Reshaping an antibody interface with an AlpA family protein

The antibody Fv studied here covers a largely basic surface on a bacterial AlpA family phage regulatory protein, where arginines and lysines surround a loop containing glycine and proline. Every structure and binding outcome below is computed, and none is measured.

Target sequence: MAQRKPSFPEFGFVRLPQILACIPICESAWWEGCRTGRYPKPVKLGPRTTAWRVEDIRELIERLGNGEANVR

Starting antibody: VH: QVQLVQSGAEVKKPGASVKVSCKASGYTFTDYDMNWVRQAPRQGLEWMGMIIPEPGITRYAQKFKDRVTMTRDTSTSTVYMELSSLRSEDTAVYYCARMISDEDDDEPSGYWGQGTLVTVSS VL: DIVMTQTPLSLSVTPGQPASISCRSSESLVDDKDDQDLYWYLHKPGQPPQLLIYLASNRFSGVPDRFSGSGSGTDFTLKISRVEAEDVGVYYCMQALEFPLTFGGGTKVEIK

Numbering runs sequentially along each chain, following no antibody scheme. Antibody residues are labelled heavy-chain or light-chain, and unlabelled residues belong to the target. Each trial modifies the parent sequence, meaning the best design so far.

The first trial makes light-chain F99N, replacing a ring that rests against Gly46 and Pro47. The predicted effect on binding is strongly detrimental. No reliable complex emerges, but a small polar side chain probably cannot cover this loop as the ring does.

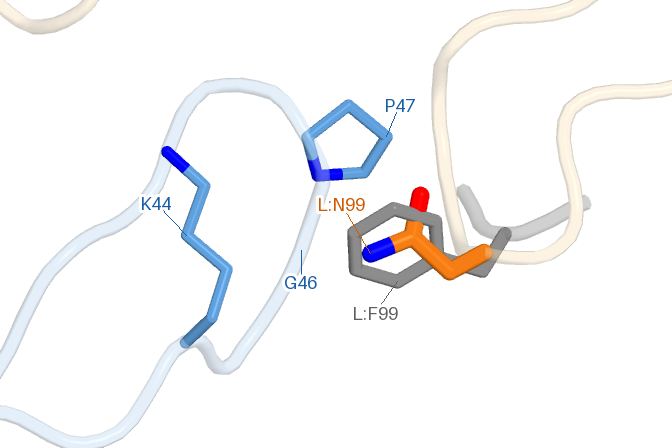
Light-chain F99N beside target Lys44, Gly46 and Pro47, with the old side chain gray, the new one orange and target residues blue. Here and below, any dashes link polar atoms that lie close in one sampled model; the description keeps to bonds found in a majority of the models.

The second trial combines heavy-chain I52T with light-chain D37K, Y39R and L97F. The old residues respectively touch Lys44, form a salt bridge with Arg48, hydrogen-bond to Arg48 and graze Pro47. Should these replacements be made, recognition is predicted to deteriorate sharply. The binder's placement becomes uncertain. Added positive charge may repel Arg48, although no single replacement can be blamed.

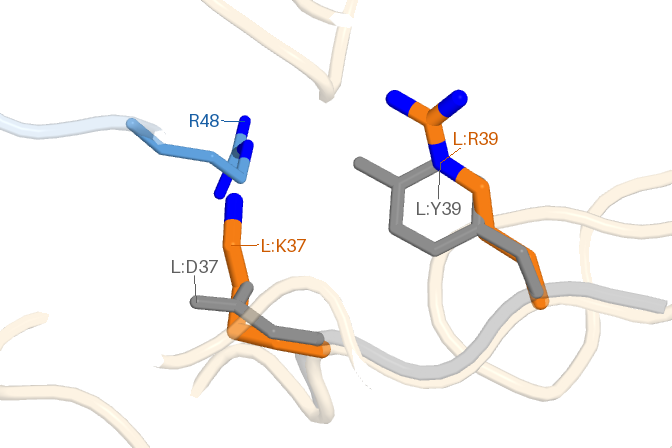
Light-chain D37K and Y39R near target Arg48, overlaid on the earlier pose.

The third trial pairs heavy-chain E54M, at a contact with Arg35, and light-chain F99W, over Gly46 and Pro47. Bearing both, the binder is expected to bind about as strongly, so the parent sequence stays. Methionine keeps the Arg35 contact and tryptophan extends to Lys44 and Leu45, showing that broader contact need not bring a gain.

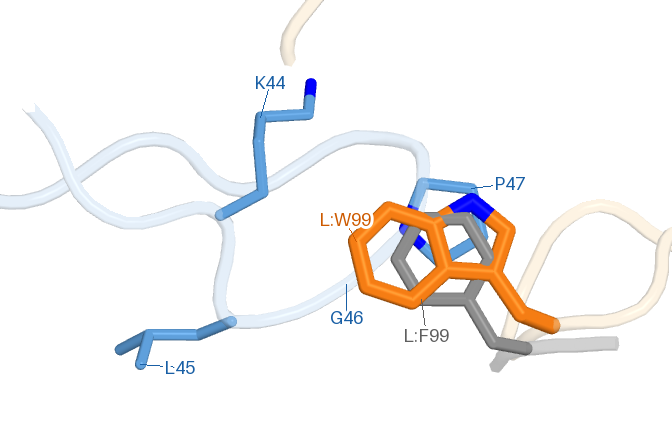
Light-chain F99W with target Lys44 through Pro47.

The fourth trial makes heavy-chain D31R and E103K. The aspartate has no steady partner, while the glutamate pairs with Arg15 and contacts Arg48. The modelled complex suggests tighter binding, and both replacements are carried forward. The new arginine forms a salt bridge with Glu27 and lies against Trp31. The lysine keeps a backbone hydrogen bond to Arg48 and also bonds to Thr49. These gains may outweigh placing its positive charge near Arg15.

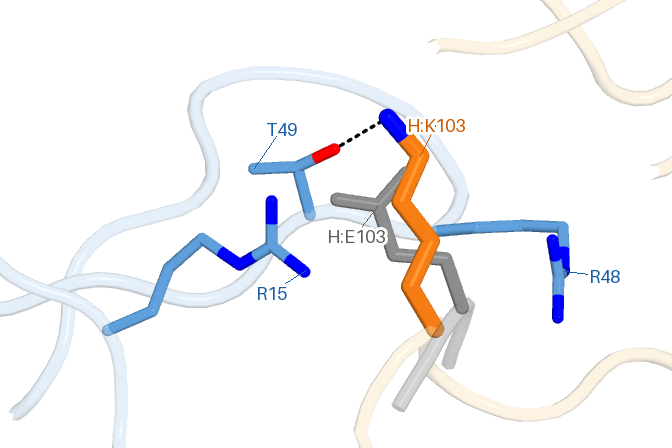
Heavy-chain E103K with target Arg15, Arg48 and Thr49.

The fifth trial brings heavy-chain T30G, R31Q and K103E together with light-chain F99L, altering contacts with Arg35, Glu27, Arg48 and Gly46, among others. With these in place, the binder is predicted to fall far behind the parent sequence. Glutamate regains the Arg15 salt bridge, but glutamine offers Glu27 only a hydrogen bond, glycine leaves Arg35 and leucine misses Gly46. Those losses plausibly dominate.

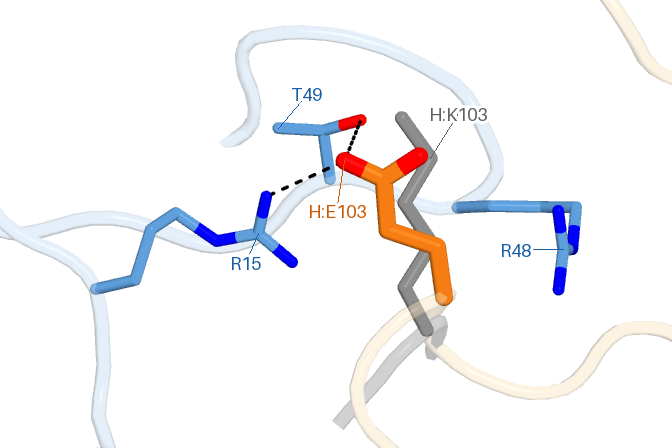
Heavy-chain K103E with target Arg15, Arg48 and Thr49.

The sixth trial combines heavy-chain E54M and S101E with light-chain K33D and F99W. Beforehand, these positions respectively touch Lys41, bond to Arg48 through the backbone, graze Arg15 and cover Gly46 and Pro47. The takeaway is that predicted binding improves, and all four join the parent sequence. Methionine spreads across Trp31, Cys34, Arg35, Lys41 and Pro42, and tryptophan spans Lys44 through Pro47. The new glutamate and aspartate form salt bridges with Arg48 and Arg15. Since the other two replacements were neutral together earlier, these acids may make the difference, though the background has also changed.

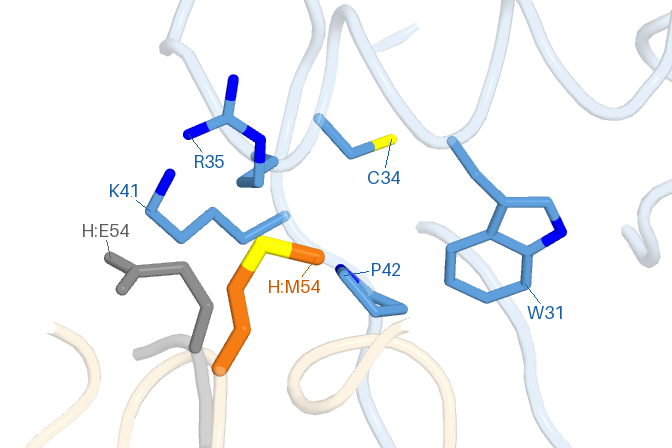
Heavy-chain E54M with target Trp31, Cys34, Arg35, Lys41 and Pro42.

The seventh trial makes heavy-chain D102W and light-chain W99I. The aspartate pairs with Lys44 and hydrogen-bonds to Thr50, while the outgoing tryptophan covers Lys44 through Pro47. The computed effect on binding is severely detrimental. The incoming tryptophan touches Trp31 and Thr50 without those polar bonds, and isoleucine reaches only Pro47. Either loss could contribute.

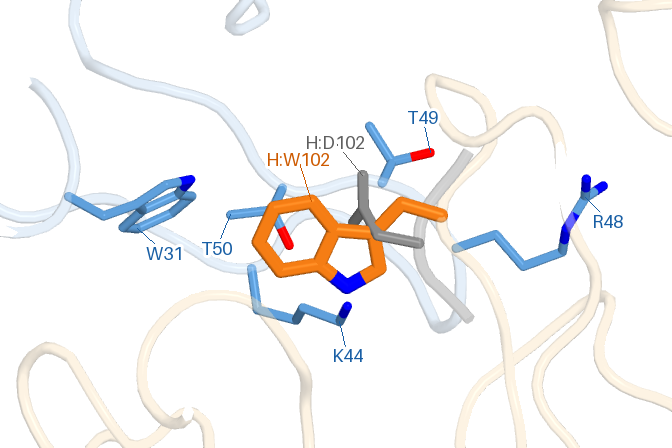
Heavy-chain D102W with target Trp31, Lys44 and Arg48 through Thr50.

The eighth trial joins heavy-chain M54I to light-chain D33W, A96W and W99Q. The old residues respectively meet the patch around Cys34, Arg15, Arg48 and the stretch from Lys44 to Pro47. If these are made, recognition is expected to deteriorate greatly. No dependable pose is found, so crowding by the tryptophans and lost packing remain conjectures.

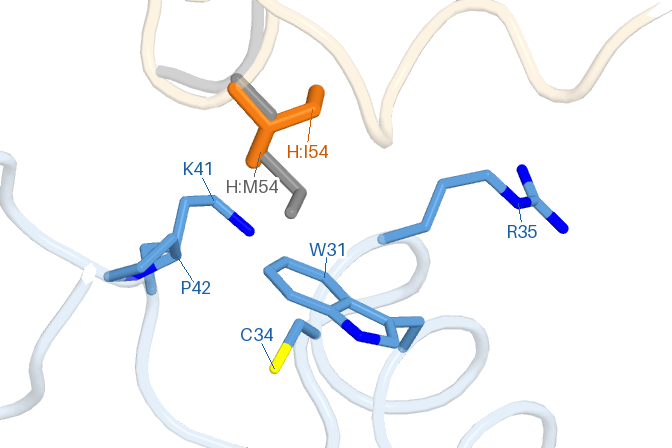
Heavy-chain M54I overlaid on the earlier pose, with target Trp31, Cys34, Arg35, Lys41 and Pro42.

The ninth trial makes heavy-chain D33L, at a salt bridge with Lys44, and light-chain L97Q, at a glancing contact with Pro47. Carrying both, the binder is predicted to bind much less strongly. Leucine still touches Lys44 but cannot balance its charge, and glutamine still only grazes Pro47. The missing salt bridge is therefore the likelier cause.

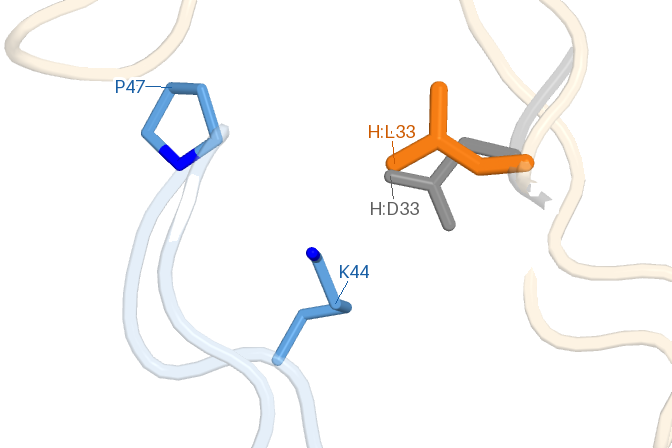
Heavy-chain D33L with target Lys44 and Pro47.

The tenth trial restores starting residues through heavy-chain R31D and E101S and light-chain D33K and W99F. The outgoing residues pair with Glu27, Arg48 and Arg15 and cover Lys44 through Pro47. Modelling suggests much looser binding. Those salt bridges vanish, lysine sits near the like-charged Arg15 and Arg48, and phenylalanine covers only Gly46 and Pro47. Poorer charge matching probably contributes.

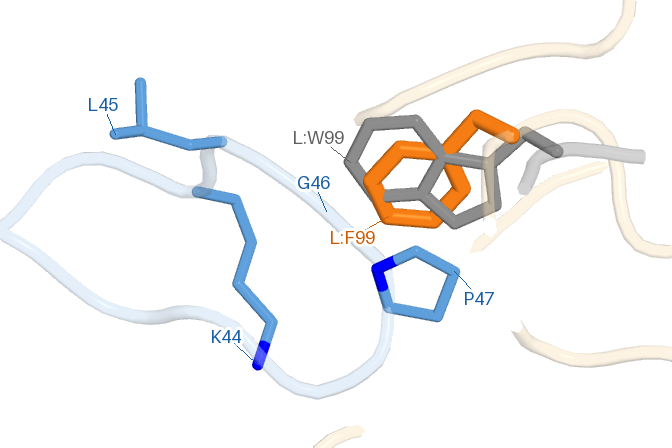
Light-chain W99F with target Lys44 through Pro47.

The eleventh trial makes heavy-chain T30G, I100F, E101Y and K103E. The threonine grazes Arg35, the isoleucine rests on Pro47, and the other two engage Arg48. With these in place, the binder greatly underperforms the parent sequence in the prediction. Glycine and tyrosine find no steady partner, phenylalanine meets Arg48, and the new glutamate moves to Leu16 and Pro17. This heavy-chain loop appears to lose its alignment with the target.

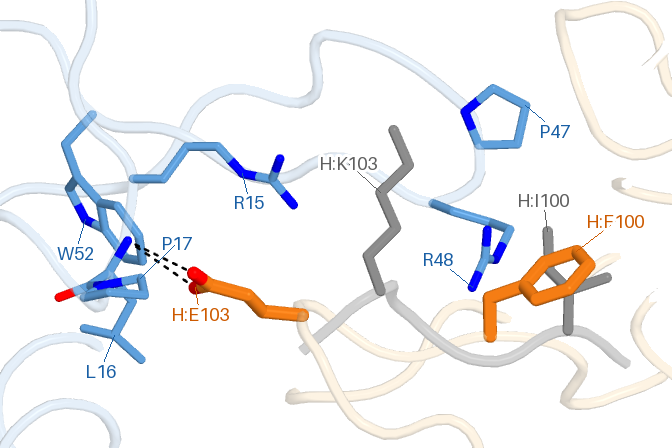
Heavy-chain K103E and I100F near target Arg15, Leu16, Pro17, Pro47 and Arg48, with the old binder overlaid on the new pose.

The twelfth trial makes heavy-chain P55D, where proline only brushes Lys41 and Pro42. Here the takeaway is that predicted binding improves, and the replacement is kept. Aspartate merely grazes Pro42, while heavy-chain Asp102 gains a hydrogen bond to the Thr49 backbone. Extra negative charge or loop flexibility might help, but the local contacts do not explain the gain.

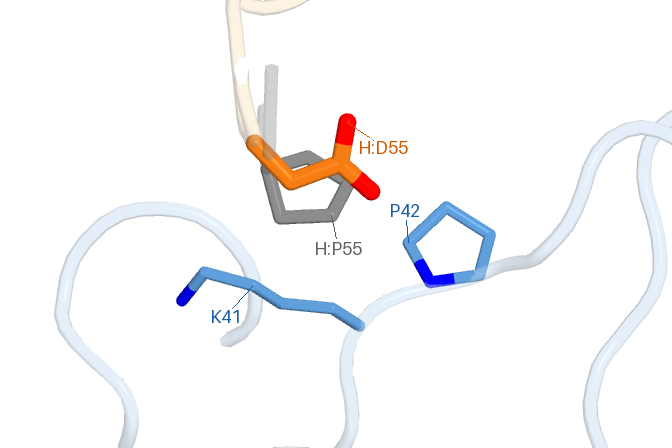
Heavy-chain P55D with target Lys41 and Pro42.

The thirteenth trial combines heavy-chain M54E, D102Y and K103L with light-chain D33T. Between them, the old residues hold the Cys34 patch, Lys44, Arg48 through Thr50, and Arg15. The predicted effect on binding is highly unfavorable. Glutamate and threonine scarcely reach the target, tyrosine has no stable contact, and leucine shifts to Trp31. Losing packing and polar bonds together is the likely reason.

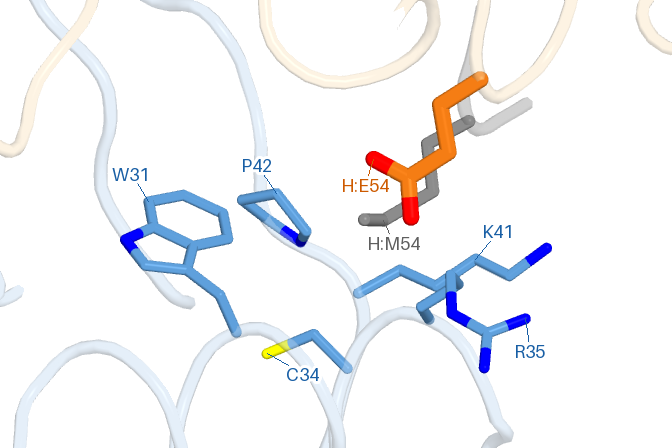
Heavy-chain M54E with target Trp31, Cys34, Arg35, Lys41 and Pro42.

The fourteenth trial makes light-chain D34S, at a position without a lasting target contact. Should it be made, recognition is expected to continue essentially unaltered, and the parent sequence stays. Serine also finds no partner, suggesting that not every acid in this loop matters.

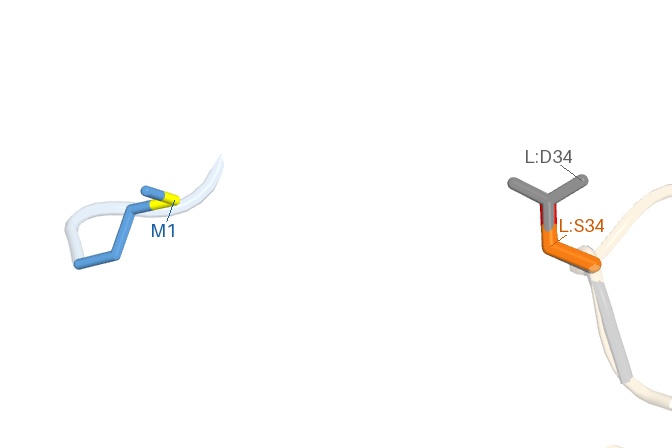
Light-chain D34S with target Met1.

The fifteenth trial pairs heavy-chain R31P with light-chain D37N. In the current parent sequence, the arginine lies against Trp31 and the aspartate forms a salt bridge with Arg48. Bearing these replacements, the binder is predicted to bind far more weakly. Proline still touches Trp31, asparagine only hydrogen-bonds to Arg48, and heavy-chain Asp102 loses its Lys44 salt bridge. A constrained backbone, the lost charge or both may be responsible.

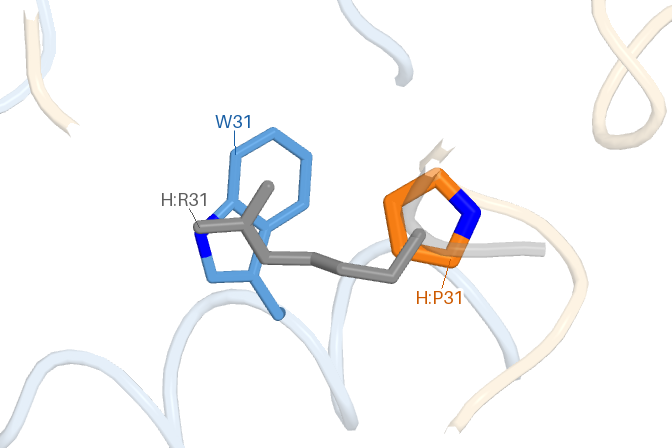
Heavy-chain R31P with target Trp31.

The sixteenth trial makes heavy-chain D102Q and light-chain D37Y, replacing acids paired with Lys44 and Arg48. The modelled complex suggests looser binding. Glutamine hydrogen-bonds to Lys44, Pro47, Thr49 and Thr50, and tyrosine bonds to and leans on Arg48. These neutral contacts apparently cannot make up for the salt bridges.

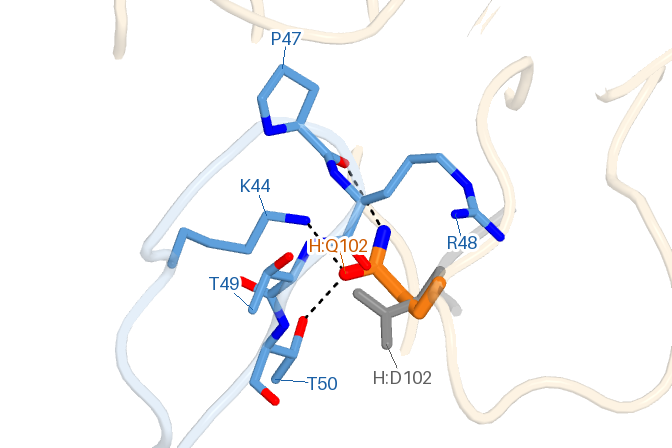
Heavy-chain D102Q with target Lys44 and Pro47 through Thr50.

The seventeenth trial makes light-chain Y39R alone, replacing a tyrosine that hydrogen-bonds to Arg48. With it in place, the binder is predicted to roughly match the parent sequence, which is retained. Arginine makes no steady contact, so that hydrogen bond seems dispensable, and this replacement alone is unlikely to explain the second trial.

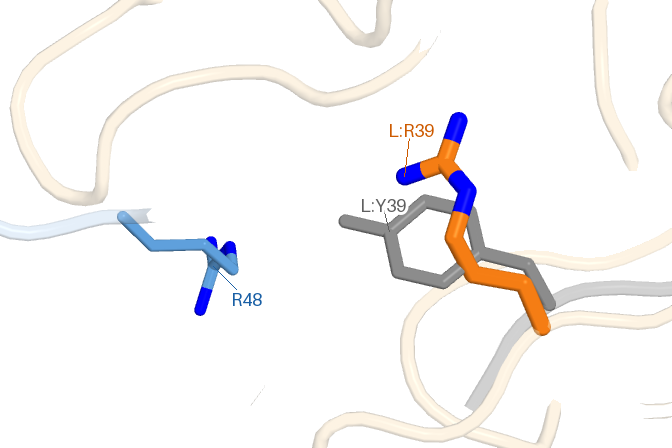
Light-chain Y39R with target Arg48.

The best design overall comes from the twelfth trial and is predicted to bind far better than the start. It carries heavy-chain D31R, E54M, P55D, S101E and E103K with light-chain K33D and F99W.

Final antibody: VH: QVQLVQSGAEVKKPGASVKVSCKASGYTFTRYDMNWVRQAPRQGLEWMGMIIPMDGITRYAQKFKDRVTMTRDTSTSTVYMELSSLRSEDTAVYYCARMIEDKDDDEPSGYWGQGTLVTVSS VL: DIVMTQTPLSLSVTPGQPASISCRSSESLVDDDDDQDLYWYLHKPGQPPQLLIYLASNRFSGVPDRFSGSGSGTDFTLKISRVEAEDVGVYYCMQALEWPLTFGGGTKVEIK

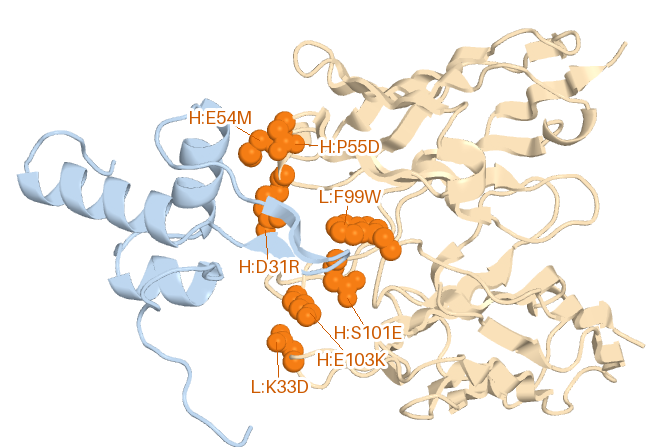
The final complex, with the target pale blue, the binder pale orange and side chains that differ from the start as orange spheres.

For this target, the predictions favor acids placed directly against its basic residues. Heavy-chain Asp33 and Asp102 meet Lys44. Heavy-chain Glu101 and light-chain Asp31 and Asp37 surround Arg48, while heavy-chain Asp104 and light-chain Asp33 pair with Arg15. Aspartate is also preferred to proline at heavy-chain position 55. Negative charge is not a universal rule, however, because heavy-chain Arg31 and Lys103 are favored as a pair over the original acids.

The predictions also favor an aromatic ring at light-chain position 99, covering Gly46 and Pro47. Heavy-chain Ile100 against Pro47 and a flexible heavy-chain Met54 across the Cys34 patch add nonpolar contact, although their separate contributions are untested. Designs fare worse in the models when they give up that ring, neutralize acids engaged in salt bridges, or put bulky aromatics at heavy-chain positions 100 to 102, with most of this evidence coming from combined replacements.